Designing a minibinder against carbon monoxide dehydrogenase

Our target is a carbon monoxide dehydrogenase sequence from Pseudomonadota, possibly a single domain: MDMNGSQRIEASREAVYAGLNDVDVLRQCIPGCESIEKTSDTEMTAKVTLKIGPVKASFSGKVTLSDLDPPNGYTISGEGSGGMAGFAKGGAKVTLEADGDATILHYTVTADIGGKLAQLGSRLIDGTAKKLAGDFFSKFGEIVGGGAPAPEPEPTEGEKKGWLGKLMG

We begin with this 66-residue minibinder: NPGPPSRTRSLFTAFFLYLGFAFGALNEAVAYYRDEYGMTPEEVEERLEEEIDELVEEFAEAMRRV

A model of the two together, with the target as the first chain:
């Protein structure tokens, strides 16, 4: 599974980069999150229980930040642990480009998915990733202040312009 | 004042983590439908599309609280 894109953020690269992972935000954003903990400046672990259909399953995962190059970018890598060890691992590369007083965040995400899910082929994996990314980046743009409020200048309703238009283009 | 820009990395990390956990949950569901229900791969795929929408909506709901 491979995915890439970009997002405009109405803040400087230094401001965007200066943030560290906030465990309260992460806990709020991850459904089923039972715990999340920073184990170092560059490492976090989380435990989650999710329900899908008749199945209720608990998972552990670890995220590591690397290639720290402030204010230009960093890499995220992650893998499952415990019962998920060897099932899934992946990474994301983030780069920040100045656009005047704003920032363009560029990202790439890759993941190697195994198990019985992978045996069905890539359609479900890619489709799930696309749906989750769509909802995430729509809300992400609103939260970081760059895109979502922009639809207001819409002549009568704004769905045809602004950041939404760029996402569709 | 650590406003919205300082949360950018946290939100992206949450997305990355949830993507992995969602795939884990889907994997368990595939195993369950294949082993317990004897579904074909095609039947499982069709069933999971409905249940994927539930996972996606839960993430959207969680994001609305931020």
């Amino acid at each position: 599974m491979d995915m890439n894109g970009s997002q405009r953020i109405e803040a400087s690269r230094e401001a965007v980069y200066a943030g560290l992972n906030d465990v309260d935000v992460l806990r709020q954003c991850i459904p089923g999150c039972e715990s999340i903990e920073k184990t170092s400046d560059t490492e976090m672990t989380a435990k989650v229980t999710l329900k899908i259909g008749p199945v209720k399953a608990s998972f552990s995962g670890k995220v590591t930040l690397s290639d720290l190059d402030p204010p230009n970018g960093y890499t995220i890598s992650g893998e499952g642990s415990g019962g998920m060890a060897g099932f899934a691992k992946g990474g994301a590369k983030v780069t920040l480009e100045a656009d005047g007083d704003a920032t363009i965040l560029h990202y790439t995400v890759t993941a190697d998915i195994g198990g019985k899910l992978a045996q069905l082929g890539s359609r479900l994996i890619d489709g799930t990733a696309k749906k989750l990314a769509g909802d995430f980046f729509s809300k992400f743009g609103e939260i970081v202040g760059g895109g979502a409020p922009a639809p207001e200048p819409e002549p009568t309703e704004g769905e045809k312009k602004g950041w939404l238009g760029k996402l569709m283009g | 004042n650590p406003g919205p820009p300082s949360r950018t990395r946290s939100l992206f990390t949450a997305f990355f983590l949830y993507l992995g956990f969602a795939f884990g949950a889907l994997n368990e569901a595939v195993a369950y439908y294949r082993d317990e229900y004897g579904m074909t791969p095609e039947e499982v795929e069709e069933r999971l599309e409905e249940e994927i929408d539930e996972l996606v909506e839960e993430f959207a709901e969680a994001m609305r609280r931020v």

The site is largely hydrophobic, lined by target strands carrying F59, I76 and A92 and helices carrying L132, F136 and F140. The binder's first helix lays phenylalanines and leucines along it, while the second meets target L124, K131 and K139. Every structure and binding effect we discuss is computed, not measured.

1. Let's try P4W, V30M and Y32D together: computed binding goes down. The tryptophan adds target E10 and the methionine keeps valine's neighbours, but the aspartate loses target P54. Putting a charge beside nonpolar target V55 may be the cost. The starting sequence remains our working design.

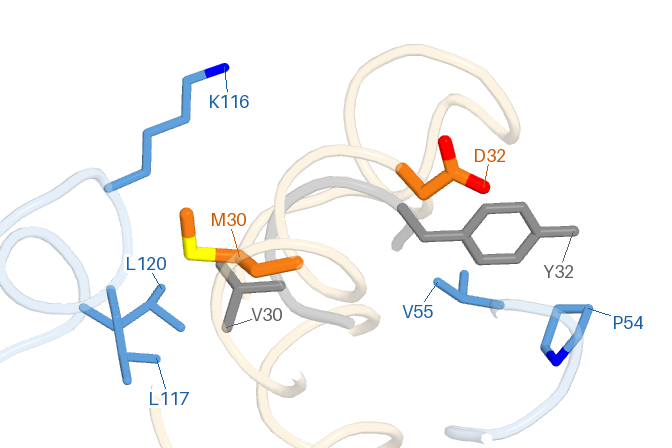
V30M and Y32D are shown with old side chains gray, new ones orange, and target P54, V55, K116, L117 and L120 blue. These views use one predicted model apiece and draw its polar contacts as dashes; the description keeps to bonds found in a majority of the models.

2. With P5I and E45Y, predicted binding is greatly reduced. The isoleucine keeps target A11 but loses A15, while the tyrosine settles against target L124. These modest changes don't explain so large a drop.

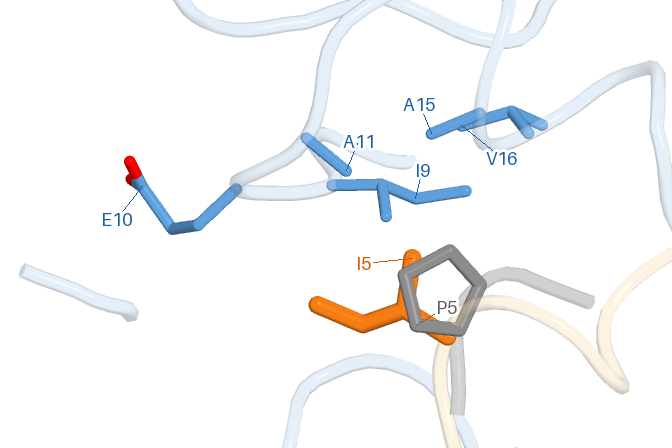
P5I appears beside target A11, A15 and V16.

3. A31Q with M63D is predicted to destabilize the complex. The glutamine stays against target K116. The aspartate forms a salt bridge with target K139 but gives up F136, and the binder shifts. Perhaps an ion pair cannot replace that hydrophobic contact.

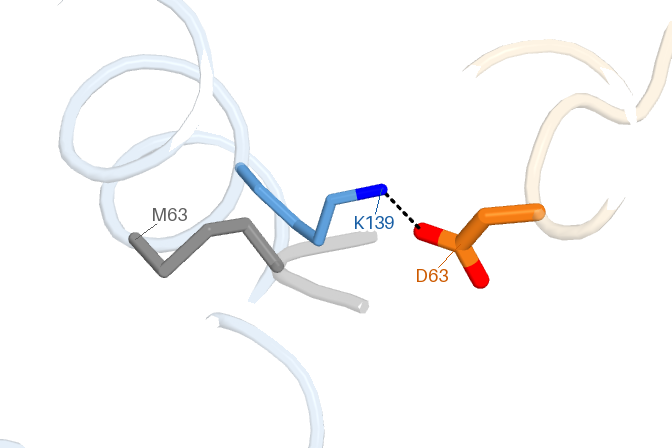
M63D is shown with target K139, the old binder laid onto the new pose.

4. Next come Y33T and V56L, and computed binding falls sharply. Threonine hardly reaches target P54, where the tyrosine rested, and leucine keeps target K131 and L132 but loses D135. Aromatic rings stack well on proline, so that loss may matter.

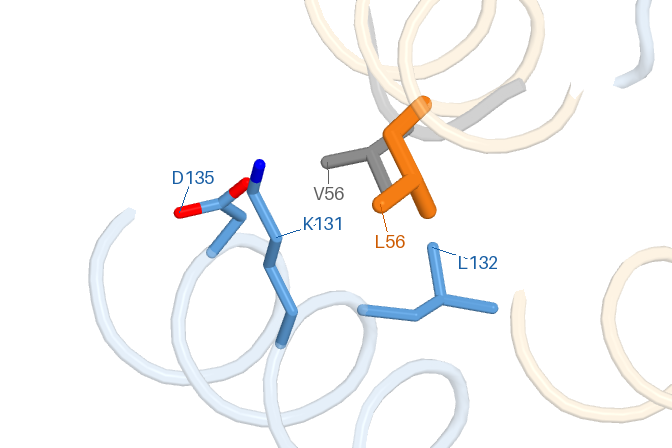
V56L appears with target K131, L132 and D135.

5. T8A, L17M and N27S together improve predicted binding. Alanine retains target F140, and the flexible methionine reaches target I36 as well as I30 and V63. Serine gives up hydrogen bonds to the target backbone at K116 and L117, while that lysine's salt bridge moves from binder D35 to E28. We can't separate these effects, and all three substitutions enter the working design.

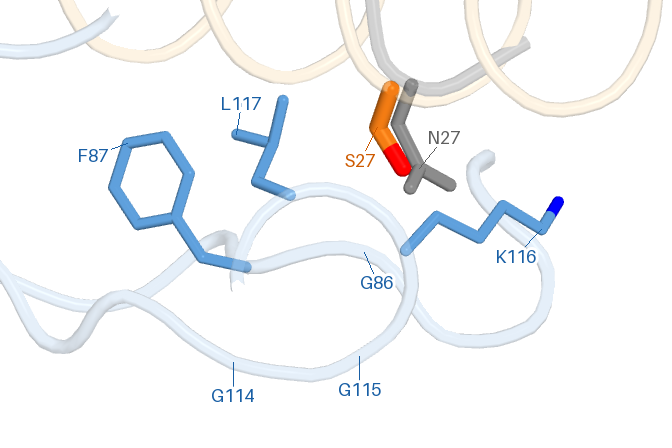
N27S is shown near target F87, K116 and L117.

6. E28F, I52Y and D53Q are predicted to destabilize the complex severely. Phenylalanine gains target F59, G82 and A85, but tyrosine loses target L124, and the salt bridges to target K116 and K131 disappear. The added packing apparently cannot offset the combined losses.

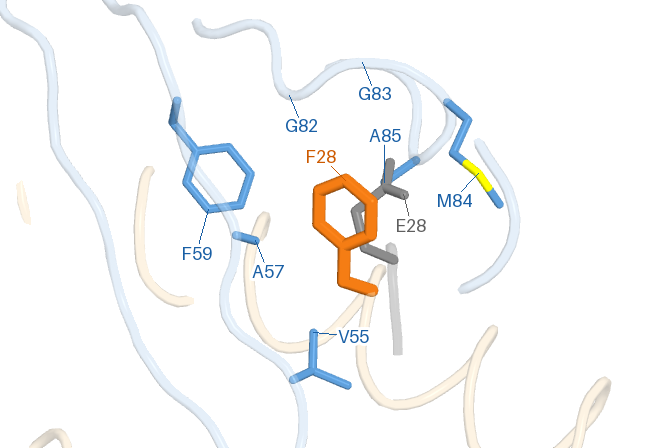
E28F appears among target A57, F59, G82 and A85.

7. For G20Q with V56F, computed binding goes down. Glutamine rests on target F87, which glycine only grazed, and phenylalanine adds target T128. Elsewhere, binder F16 loses target V109 and binder L48 loses target L124, so the extra bulk may disturb the fit.

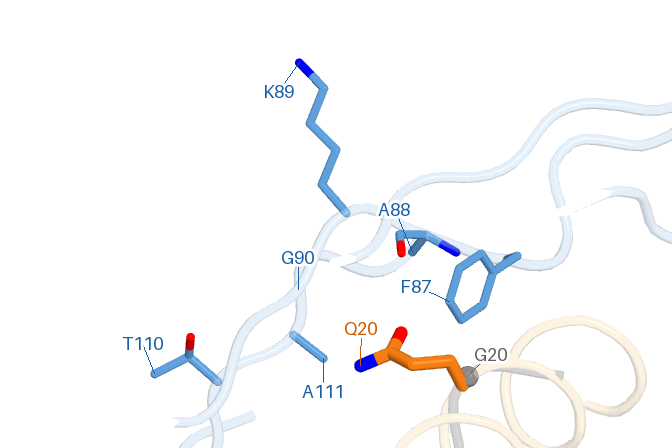
G20Q is shown beside target F87, A88 and K89.

8. R9L and G24F leave predicted binding essentially unchanged. Leucine trades arginine's hydrogen bonds to the target backbone for nonpolar contact with target V16 and L20. Phenylalanine spreads across target F59, F87 and A88. Gains and losses may cancel, and we keep neither substitution.

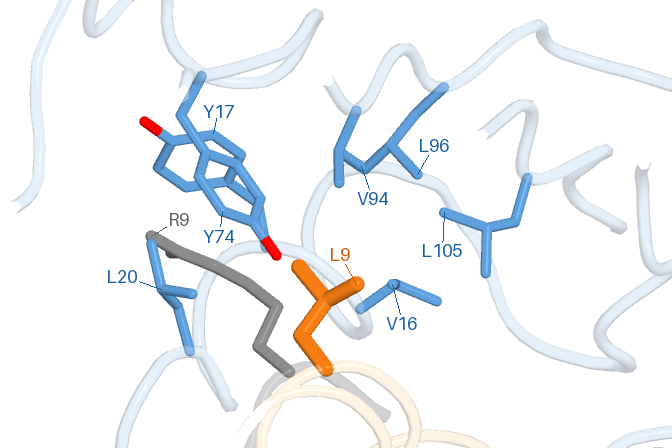
R9L appears with target V16, Y17, L20 and Y74.

9. With E45K and E46D, computed binding holds about level. Lysine stays against target L120 but leaves L124, and binder position 46 has no lasting partner with either acid. This stretch seems tolerant even of charge reversal. The working design stands.

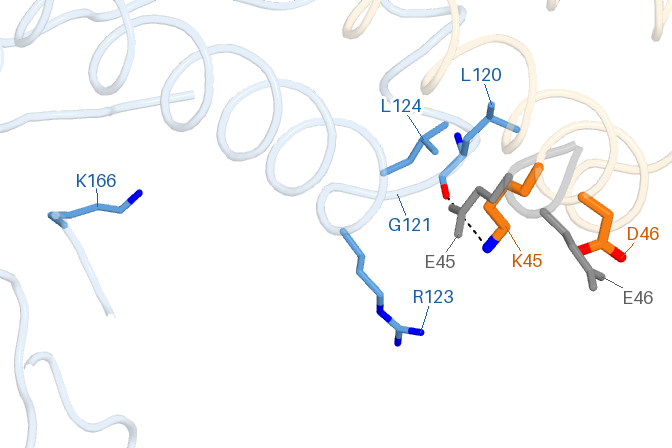
E45K and E46D are shown near target L120, R123 and L124.

10. Now take L11R and the reversion S27N: predicted binding is reduced. Asparagine recovers its hydrogen bonds to the target backbone. Arginine inherits leucine's place against target F136, F140 and I143, where partly burying a charge is probably costly.

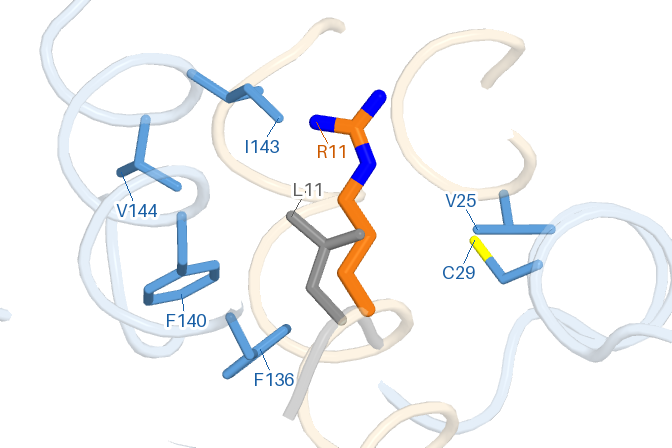
L11R appears beside target F136, F140 and I143.

11. F15L, L55Y and M63L send computed binding far down. At binder position 15, the smaller leucine loses target M3, L132 and A133, though it gains F140. Tyrosine exchanges contact with target I52 for a hydrogen bond to the target's K51 backbone, and binder L63 leaves target F136. The hydrophobic core may loosen in several places.

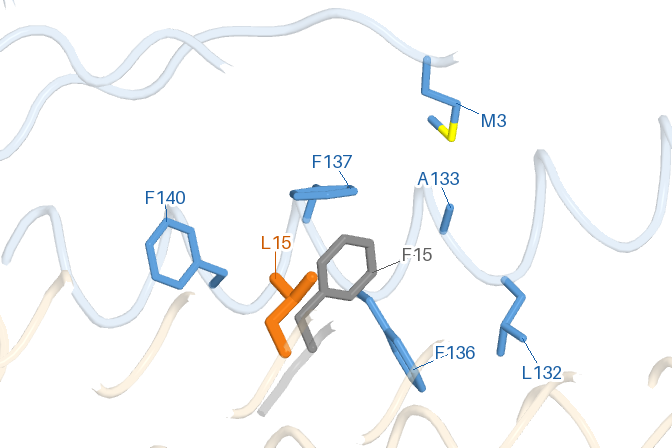
F15L is shown among target M3, L132, A133 and F136.

12. Pair F15L with E49D instead, and predicted binding is reduced. Leucine again loses target M3, L132 and A133, and now F136 too. The shorter acid switches its salt bridge from target R123 to K131. The repeated loss suggests that binder F15 matters, although neither variant isolates it.

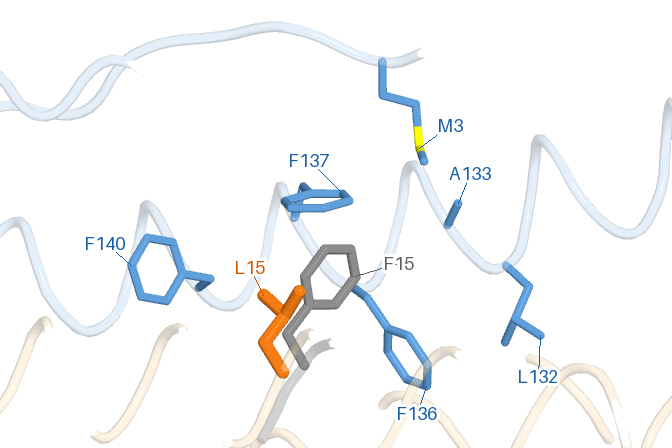
F15L appears with target F136, F137 and F140.

13. P41V with D53L makes little difference to computed binding. Valine sits more firmly against target Q119 and L120, while leucine abandons the salt bridge to target K131. That bridge seems dispensable, unless the valine compensates. Neither substitution is carried forward.

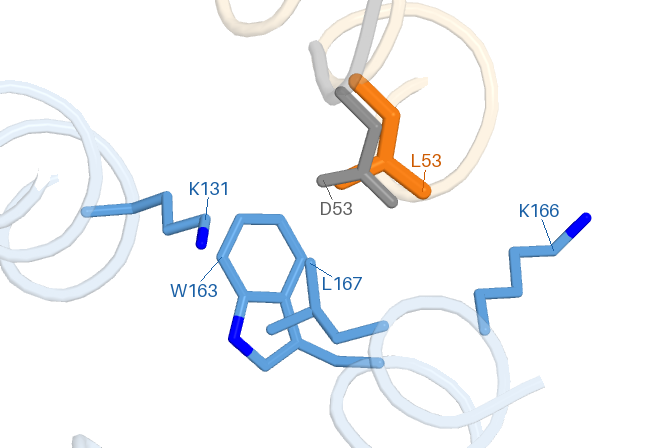
D53L is shown with target K131, W163, K166 and L167.

14. R9L with I52V is predicted to stabilize the complex. Leucine again sheds arginine's hydrogen bonds and nestles among target V16, L20 and Y74, this time reaching L96. Valine keeps target T128 and releases L124. The nonpolar pocket plausibly suits leucine, but variant 8 tells us the accompanying substitution matters. Both join the working design.

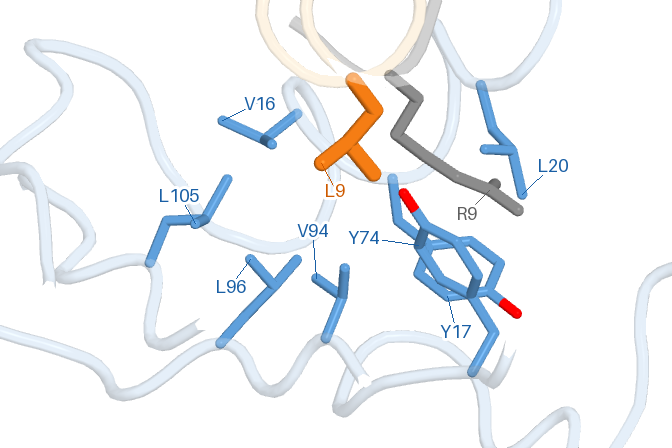
R9L appears among target V16, L20, Y74 and L96.

15. With P4R and A22M, computed binding drops. Arginine finds no stable partner, while methionine presses on target L132, which alanine only brushed. Binder L9 loses target L96 as contacts near the start of the helix rearrange, which may outweigh that gain.

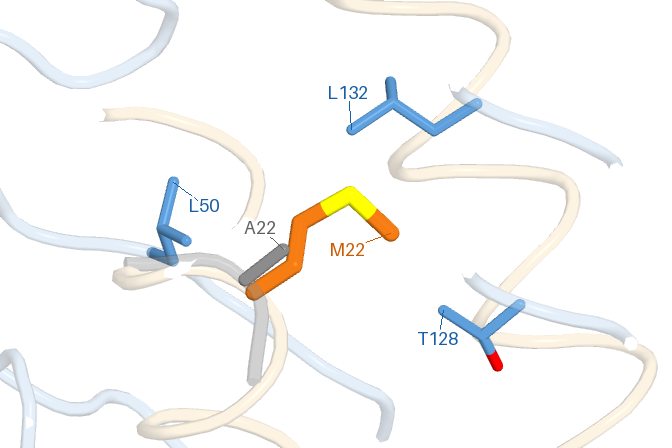
A22M is shown beside target L50, T128 and L132.

16. G24E, S27A and V56T reduce predicted binding. Glutamate meets target F59 and M84, alanine largely lets go of target L117, and threonine keeps target K131 and L132. A charge and a hydroxyl near nonpolar side chains may be paying to shed water.

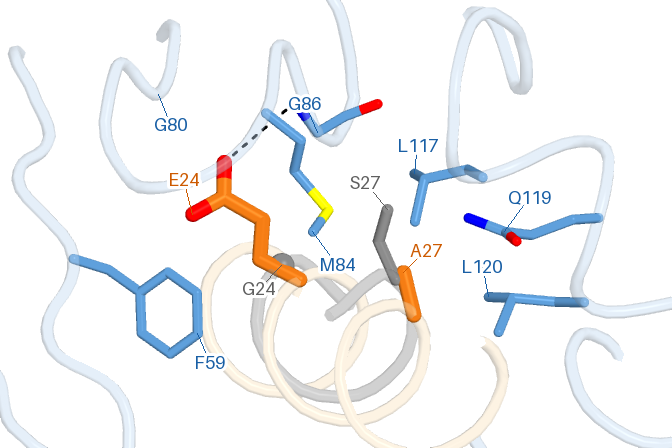
G24E and S27A appear near target F59, M84 and L117.

17. For T13L with G20I, computed binding goes up. Leucine forfeits the hydrogen bond to target N21 but stays beside it and adds target M44 and I76. Isoleucine reaches the target strand at A88 and K89, where glycine offered little. Both plausibly fill spare room with nonpolar surface, and both enter the working design.

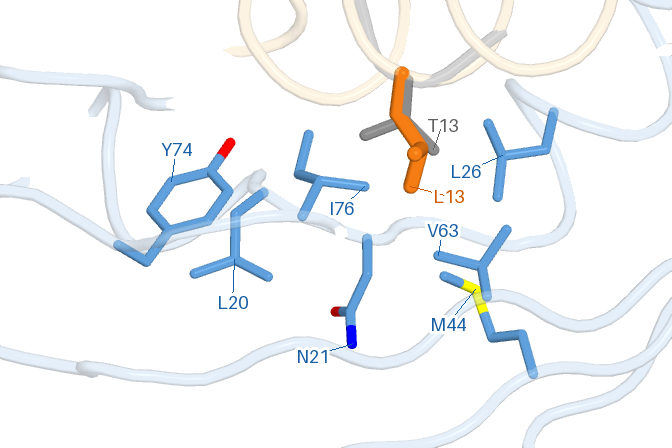
T13L is shown with target N21, L26, M44 and I76.

18. G24W and V52E are predicted to destabilize the complex. Tryptophan covers target F59 and G80 through G82 and hydrogen-bonds to the target's A88 backbone. Glutamate hydrogen-bonds to target T128 and pairs with target K131. These richer contacts don't explain the decline, though crowding or charge burial might.

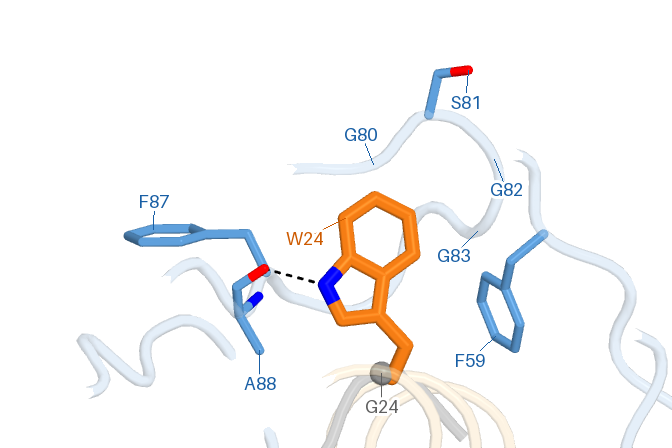
G24W appears beside target F59, G80, S81, G82 and A88.

So our best design is variant 17, which carries T8A, R9L, T13L, L17M, G20I, N27S and I52V. Its predicted binding is greatly improved over the start, and its interface is modelled with confidence.

Here is its sequence: NPGPPSRALSLFLAFFMYLIFAFGALSEAVAYYRDEYGMTPEEVEERLEEEVDELVEEFAEAMRRV

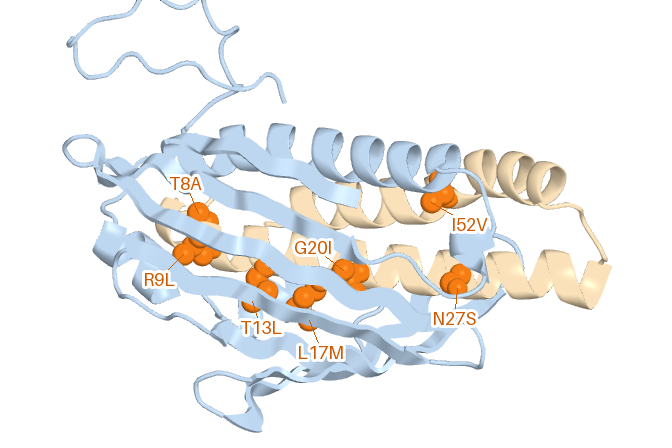
The whole final complex is shown with the target pale blue, the binder pale orange, and side chains that differ from the start as orange spheres.

What, then, does this target want? The predictions favor a continuous hydrophobic face on the binder's first helix. Binder L11 and F15 meet the target helix around F136, while binder F12, F16, F21 and F23 make broad contacts, though no variant tests them. Around that core, the favored combinations use medium-sized nonpolar side chains: leucine at binder positions 9 and 13, methionine at 17 and isoleucine at 20, alongside the smaller A8, S27 and V52.

The predictions also favor keeping binder Y32 and Y33 against target P54, and keeping binder V56 and G24. They lean against shrinking binder F15 and against charges at binder positions 11, 24, 32, 52 and 63. Because substitutions always come in groups, each preference is an inference. Across the variants, well-fitted nonpolar side chains appear to do more for predicted binding than sheer bulk or extra polar bonds.